Designing a minibinder against glycerol dehydrogenase

Our target is glycerol dehydrogenase from Sporolactobacillus inulinus, or possibly one domain of it: MDSLTMAGISMEIAGSSAPTSGSEHLISHALDTYGSKPQLHGIQVGVATYLMSKVQDHRYERITKVLQDTGFFTFAKSAGMTIADFDMAIDRAPEMKPMRCTYLHQAEYRDRAHHILHEDPILQDILL

Our starting design is a minibinder of 63 residues: SSRLEQLKKIAKEVKEEDLPDSLVEVIKNELKAILKKAEEEEDEEEKEKIKREAKEILKILDQ

The site is mostly helical. On the target it includes His41 and Thr49, Arg59 in a loop, and a stretch from Arg62 to Phe75. The binder faces it with its first helix, its second helix and the loop between them. Every structure and binding effect here is computed, and none is measured in a laboratory. In each round, one edit is compared with the best version so far, which we call the working design.

We begin with Ser22Leu, in the binder's second helix, where the serine hydrogen bonds to the target's Thr49. There is reason to expect that this edit makes binding much weaker. The variant cannot be placed on the target with confidence. Leucine has no hydroxyl to offer Thr49, and its bulk may not fit.

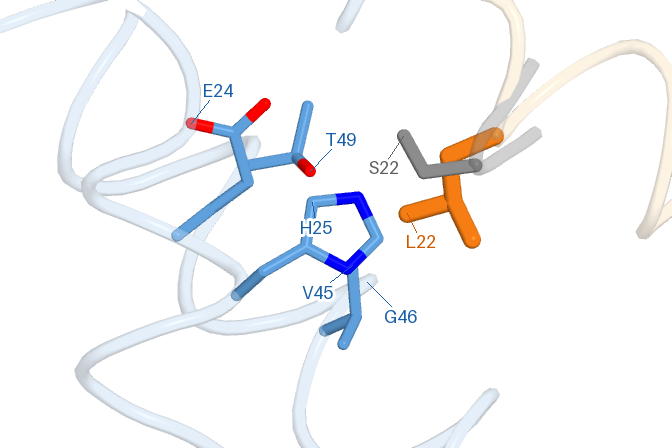
Ser22Leu near the target's Glu24, Val45 and Thr49, with the old side chain gray, the new one orange and target residues blue. Dashes in these pictures mark polar contacts in a single prediction; the text follows the consensus of the predictions, so the two can differ.

Round two is Gln6Ile, in the first helix, where the glutamine just grazes the target's Asp69. With isoleucine engineered in, the target is predicted to find the binder a far looser partner. No reliable bound arrangement emerges. A branched hydrocarbon may suit this polar spot poorly, but so slight a contact hardly explains so large a loss.

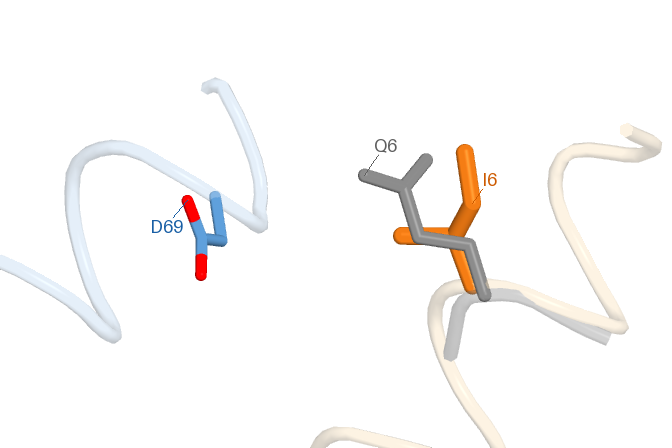
Gln6Ile laid onto the earlier design's pose, beside the target's Asp69.

In round three the change is Leu23Asn. This leucine, in the second helix, rests against the target's Ile63, Val66 and Leu67. The predicted outcome for binding is a steep decline. The binder's position becomes uncertain, probably because a polar amide is a poor substitute for hydrocarbon against three greasy side chains.

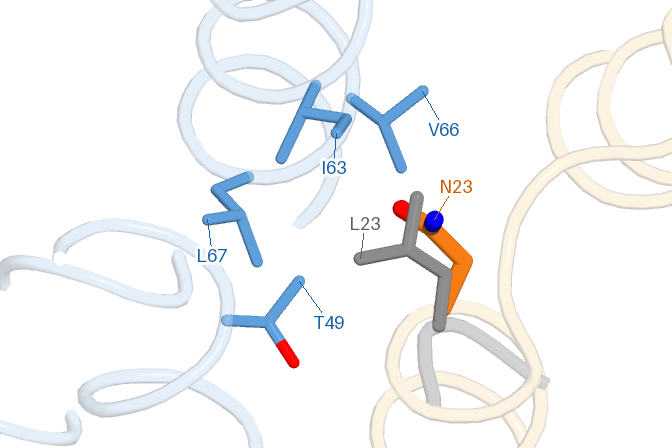
Leu23Asn laid onto the earlier design's pose, with the target's Ile63, Val66 and Leu67.

Next comes Leu19Gln, in the binder's loop, where leucine lies along the target's Arg59 and Arg62. For this variant, the modelled association is disfavored relative to the working design. There is no dependable pose to inspect. Arginine has a hydrocarbon stem beneath its charge, and leucine presumably covers those stems better than glutamine can.

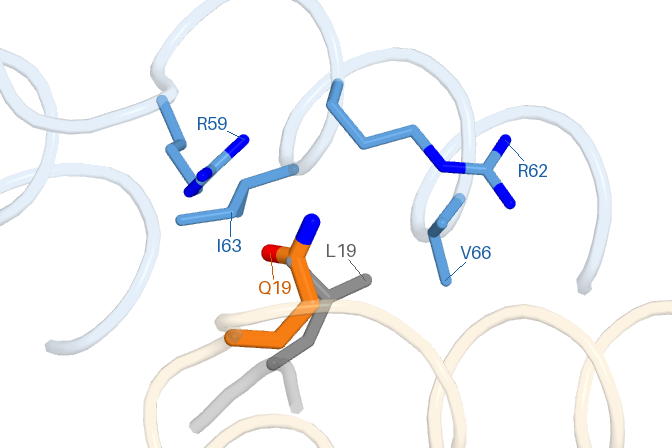
Leu19Gln with the target's Arg59, Arg62, Ile63 and Val66.

Its neighbor changes in round five, Pro20Ile. The loop proline sits against the target's Ile63. Following this edit, the binder is predicted to bind far more weakly. Its placement is unresolved. Isoleucine is hydrophobic too, so what matters may be proline's compact ring and its restraint on the backbone.

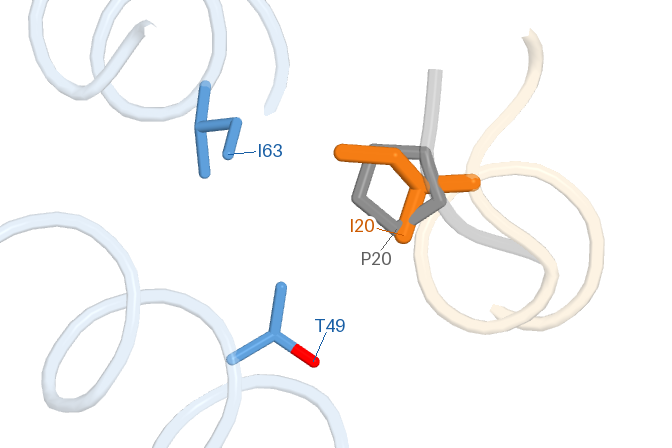
Pro20Ile with the target's Thr49 and Ile63.

Round six tries Pro20Glu, offering a charged side chain where the ring meets the target's Ile63. We have reason to expect much weaker binding. Again no clear pose appears. Glutamate likely frees the loop while bringing charge to a nonpolar contact.

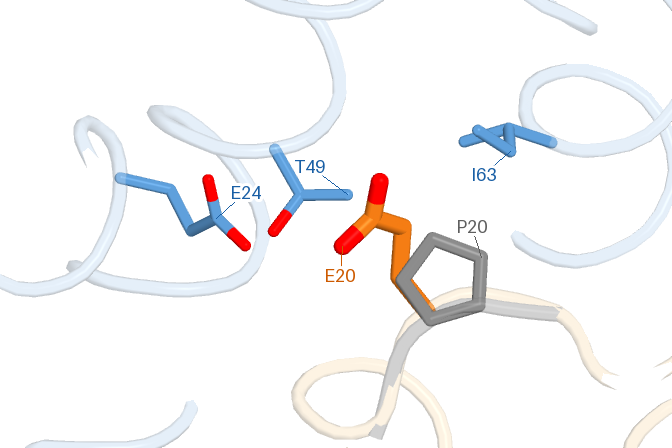
Pro20Glu laid onto the earlier design's pose, with the target's Glu24, Thr49 and Ile63.

Round seven returns to the serine that bonds to the target's Thr49, with Ser22Met. If methionine is built in, the target is expected to find a much looser partner. The docking is uncertain, as with leucine. Flexibility does not rescue a large nonpolar residue here, which suggests a need for small size, a hydroxyl, or both.

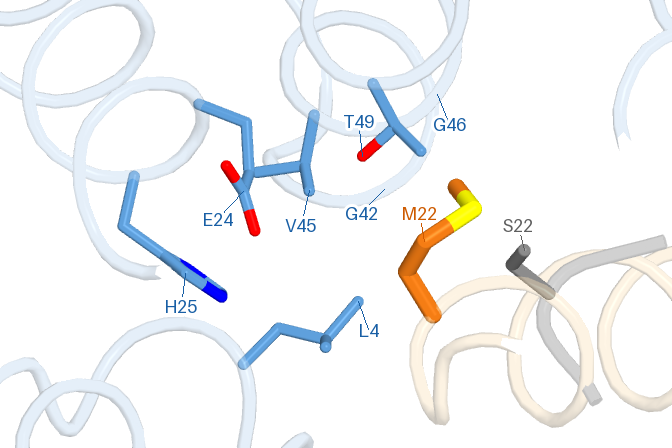
Ser22Met among target residues including Glu24, His25, Val45 and Thr49.

In round eight we make Gln6Arg, replacing the glutamine that brushes the target's Asp69. The predicted outcome for binding is an improvement. Arg6 hydrogen bonds to the backbone of Asp69, while the binder's Arg3 gives up its contacts with Asp69 and Thr70. In the second helix, Ser22 now touches the target's Glu24, Glu25 bonds to its His25, and Asn29 meets its Gly42. A long, positive hydrogen bond donor plausibly suits this acidic edge, though the gain may also reflect those wider adjustments. Gln6Arg joins the working design.

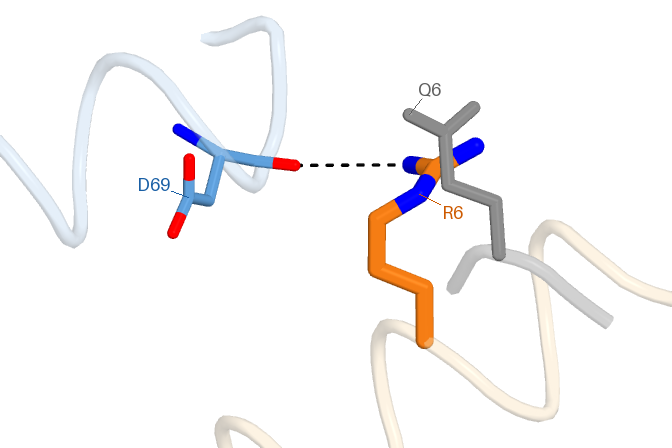
Gln6Arg beside the target's Asp69.

Round nine is Glu30Asp, in the second helix, where glutamate leans on the target's Thr70. For the binder carrying aspartate, the computed association is less favorable than for the working design. Asp30 scarcely reaches Thr70, and the Arg6 hydrogen bond and the Asn29 contact with the target's Gly42 both disappear. With the charge unchanged, the likely cost is the lost hydrocarbon reach.

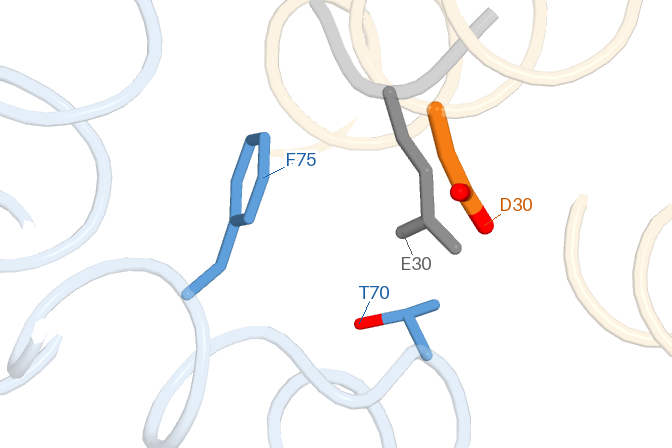
Glu30Asp with the target's Thr70 and Phe75.

Round ten brings Val26Ser, one turn earlier, where valine nestles against the target's Leu67 and Phe72. After this edit, the binder is predicted to bind much more weakly. It shifts on the target, and Ser26 hydrogen bonds to the backbone of Gly42. That bond apparently cannot repay the loss of hydrophobic packing.

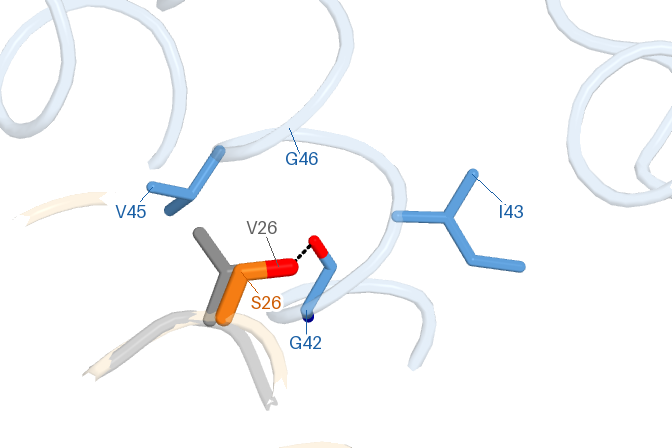
Val26Ser with the old binder laid onto the new pose, near the target's Gly42, Ile43, Val45 and Gly46.

Round eleven is Leu4Ile, at a position in the binder's first helix with no consistent target contact. There is reason to expect that it weakens binding. Ile4 makes no lasting contact either. Elsewhere, Leu23 gains a contact with the target's Thr49, while Glu25 loses its hydrogen bonds to His25 and His41 and merely rests against the latter. Isoleucine favors helices less than leucine does, so the effect may travel through the fold, but the contacts do not establish that.

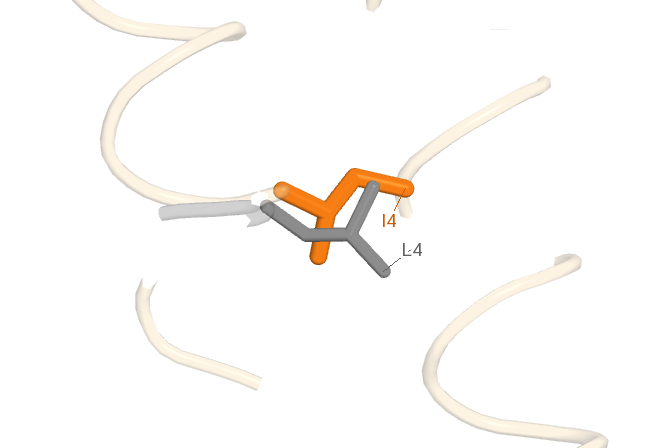
Leu4Ile, with no target residue close enough to be drawn.

In round twelve we try Glu17Arg. This loop glutamate forms salt bridges with the target's Arg59 and Arg62, along with a backbone hydrogen bond to Arg59. With the charge reversed, the target is predicted to find a far looser partner. No trustworthy pose is found, most likely because attraction to the arginines has become repulsion.

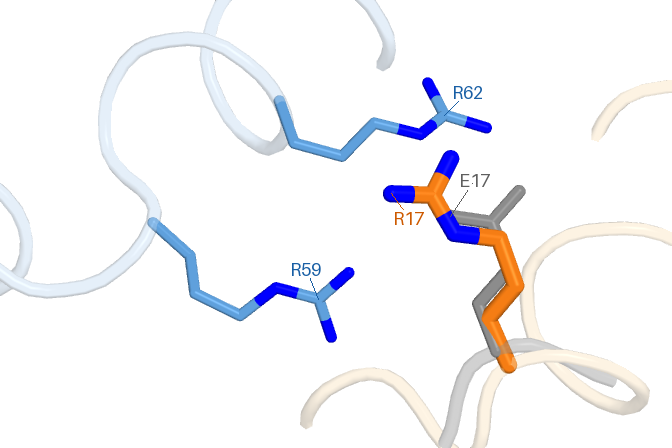
Glu17Arg laid onto the earlier design's pose, with the target's Arg59 and Arg62.

Round thirteen makes the change Pro20Leu, at the loop's contact with the target's Ile63. The computed outcome is a sharp decline in binding. The binder again lacks a well-defined position. Leucine, isoleucine and glutamate all fare badly, pointing to proline's shape and stiffness more than to simple greasiness.

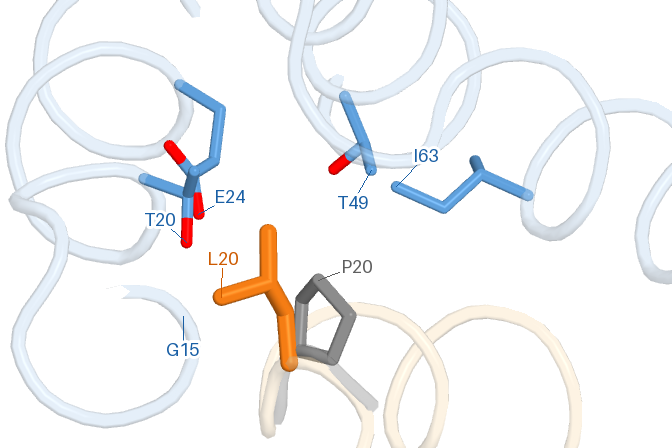
Pro20Leu laid onto the earlier design's pose, near target residues including Thr20, Glu24, Thr49 and Ile63.

Round fourteen is Arg6Asp, replacing the arginine that bonds to the backbone of the target's Asp69. The variant's predicted association is disfavored relative to the working design. Asp6 has no stable contact. Arg3 recovers its hold on Asp69 and Thr70, and the second helix loses what it gained in round eight. Aspartate is short, cannot donate the bond, and probably repels Asp69.

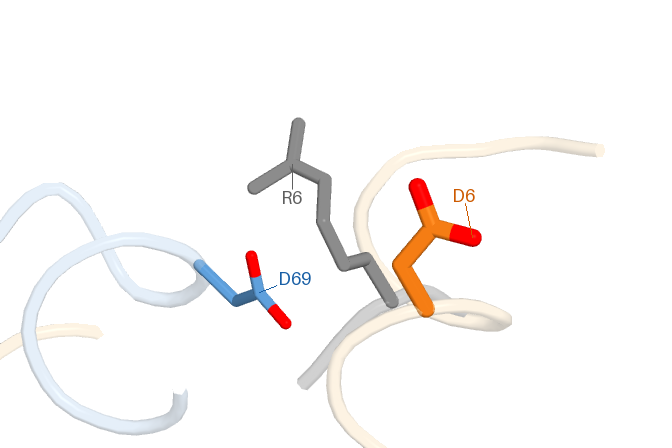
Arg6Asp beside the target's Asp69.

Round fifteen is Glu25Asp, in the second helix, where glutamate hydrogen bonds to the target's His25 and His41. Following this edit, the binder is expected to bind about as strongly as before. Asp25 loses His25 but keeps the bond to His41 and settles against it, while Ser22 trades the target's Glu24 for Val45. Either acid seems adequate, perhaps because both reach His41. The working design keeps glutamate.

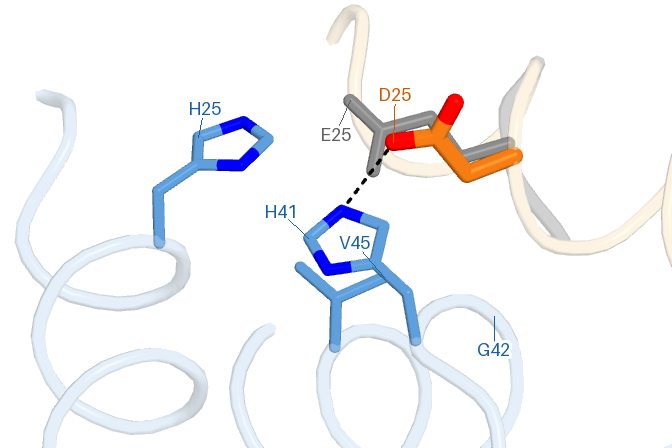
Glu25Asp with the target's His25, His41, Gly42 and Val45.

Round sixteen tries Glu30Met, where the glutamate rests on the target's Thr70. There is reason to expect that this edit makes binding stronger. Met30 keeps Thr70 and extends across Gly71, Phe72 and Phe75. A long, flexible, nonpolar chain suits aromatic rings, which also fits the poorer showing of short, charged aspartate. Arg6 loses its hydrogen bond and Val26 loses touch with the target's Leu67, but the new packing evidently outweighs both. We carry Glu30Met forward.

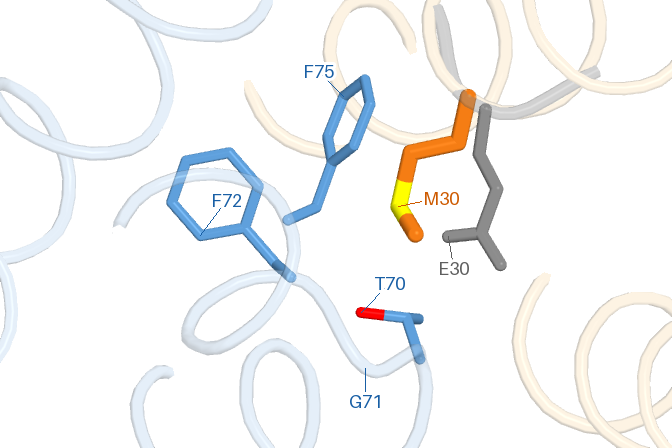
Glu30Met with the target's Thr70, Gly71, Phe72 and Phe75.

Round seventeen is Ala33Val, a turn further along the helix, where alanine touches the target's Phe75. If valine is engineered in, the target is predicted to find an essentially unchanged partner. Val33 meets the same ring and nothing new, so the extra bulk seems to add little. Alanine stays.

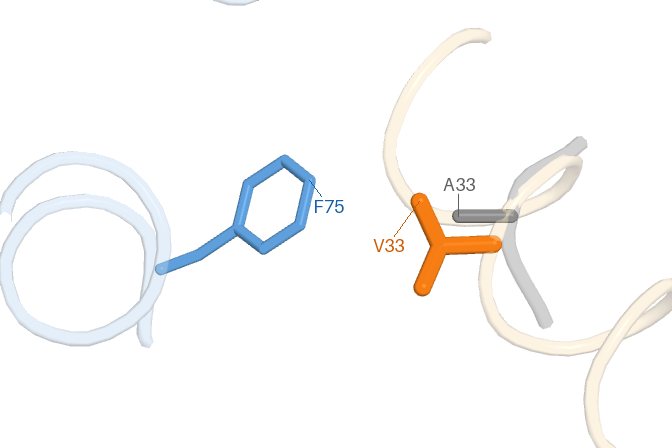
Ala33Val against the target's Phe75.

In round eighteen the change is Asn29Leu, in the second helix, where asparagine lies against the target's Gly42. The modelled outcome for binding is an improvement. Leu29 retains Gly42 and adds Ile43, Phe72 and Phe75, while Val26 regains the target's Leu67. Leucine probably covers hydrophobic surface that the amide left unused, right beside Met30. Asn29Leu enters the working design.

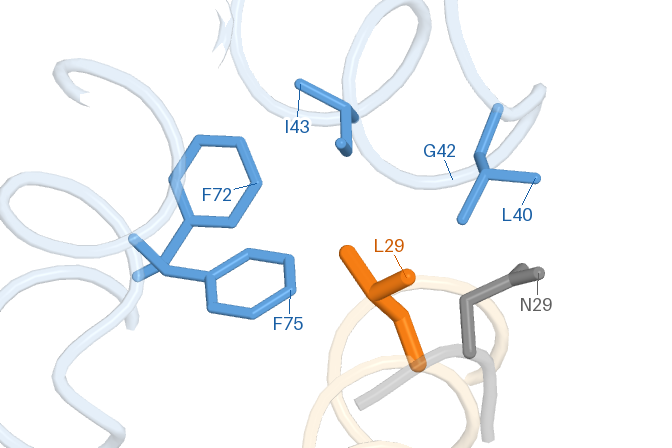
Asn29Leu with the target's Leu40, Gly42, Ile43, Phe72 and Phe75.

Round nineteen repeats Ala33Val, now with Leu29 sharing the alanine's contact, the target's Phe75. The predicted association is on par with the working design. Valine still touches only Phe75, suggesting that either small nonpolar residue will do. We keep alanine.

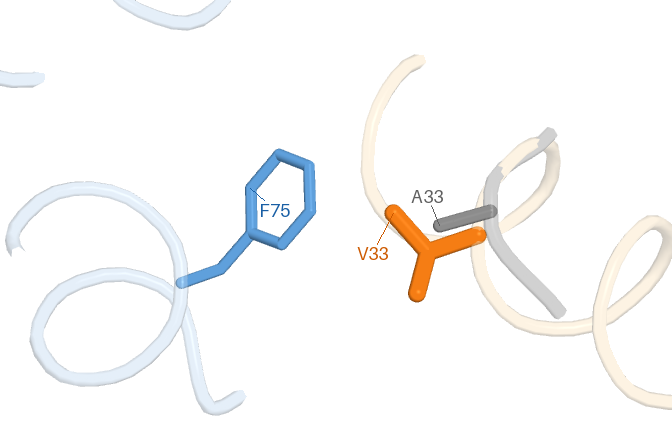
Ala33Val in the Leu29 design, beside the target's Phe75.

The best design overall carries Gln6Arg, Asn29Leu and Glu30Met. It has a confidently modelled interface and is predicted to bind far better than the start. Its sequence is: SSRLERLKKIAKEVKEEDLPDSLVEVIKLMLKAILKKAEEEEDEEEKEKIKREAKEILKILDQ

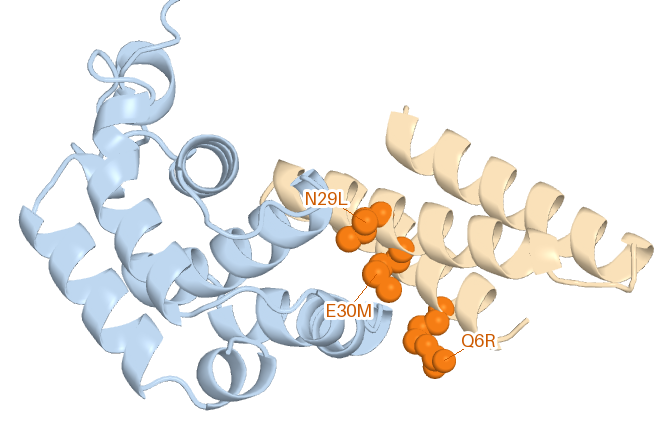
The final complex, with the target pale blue, the binder pale orange and the side chains that differ from the start as orange spheres.

So what does this target want? The predictions favor a hydrophobic face on the binder's second helix. Leu23 covers the target's Ile63, Val66 and Leu67, Val26 meets Leu67 and Phe72, and Leu29 and Met30 spread over Phe72 and Phe75. Position 33 accepts alanine or valine. Alongside that face, the favored residues are a small serine at 22 for the target's Thr49 and either acid at 25 for its His41.

In the binder's loop, the predictions favor glutamate at 17 and leucine at 19 for the target's Arg59 and Arg62, followed by proline at 20. In the first helix, Leu7 and Ile10 rest on the target's Thr70, though neither is varied here. Arginine is the best residue tried at 6, even though it ends up lying against the target's Asp69 without its earlier hydrogen bond.

The predictions argue against polar replacements at binder positions 19, 23 and 26, large nonpolar residues at 22, positive charge at 17, and giving up Pro20. They also disfavor isoleucine or aspartate at 6 and aspartate at 30. And Leu4Ile reminds us that even a conservative edit away from the interface can weaken predicted binding.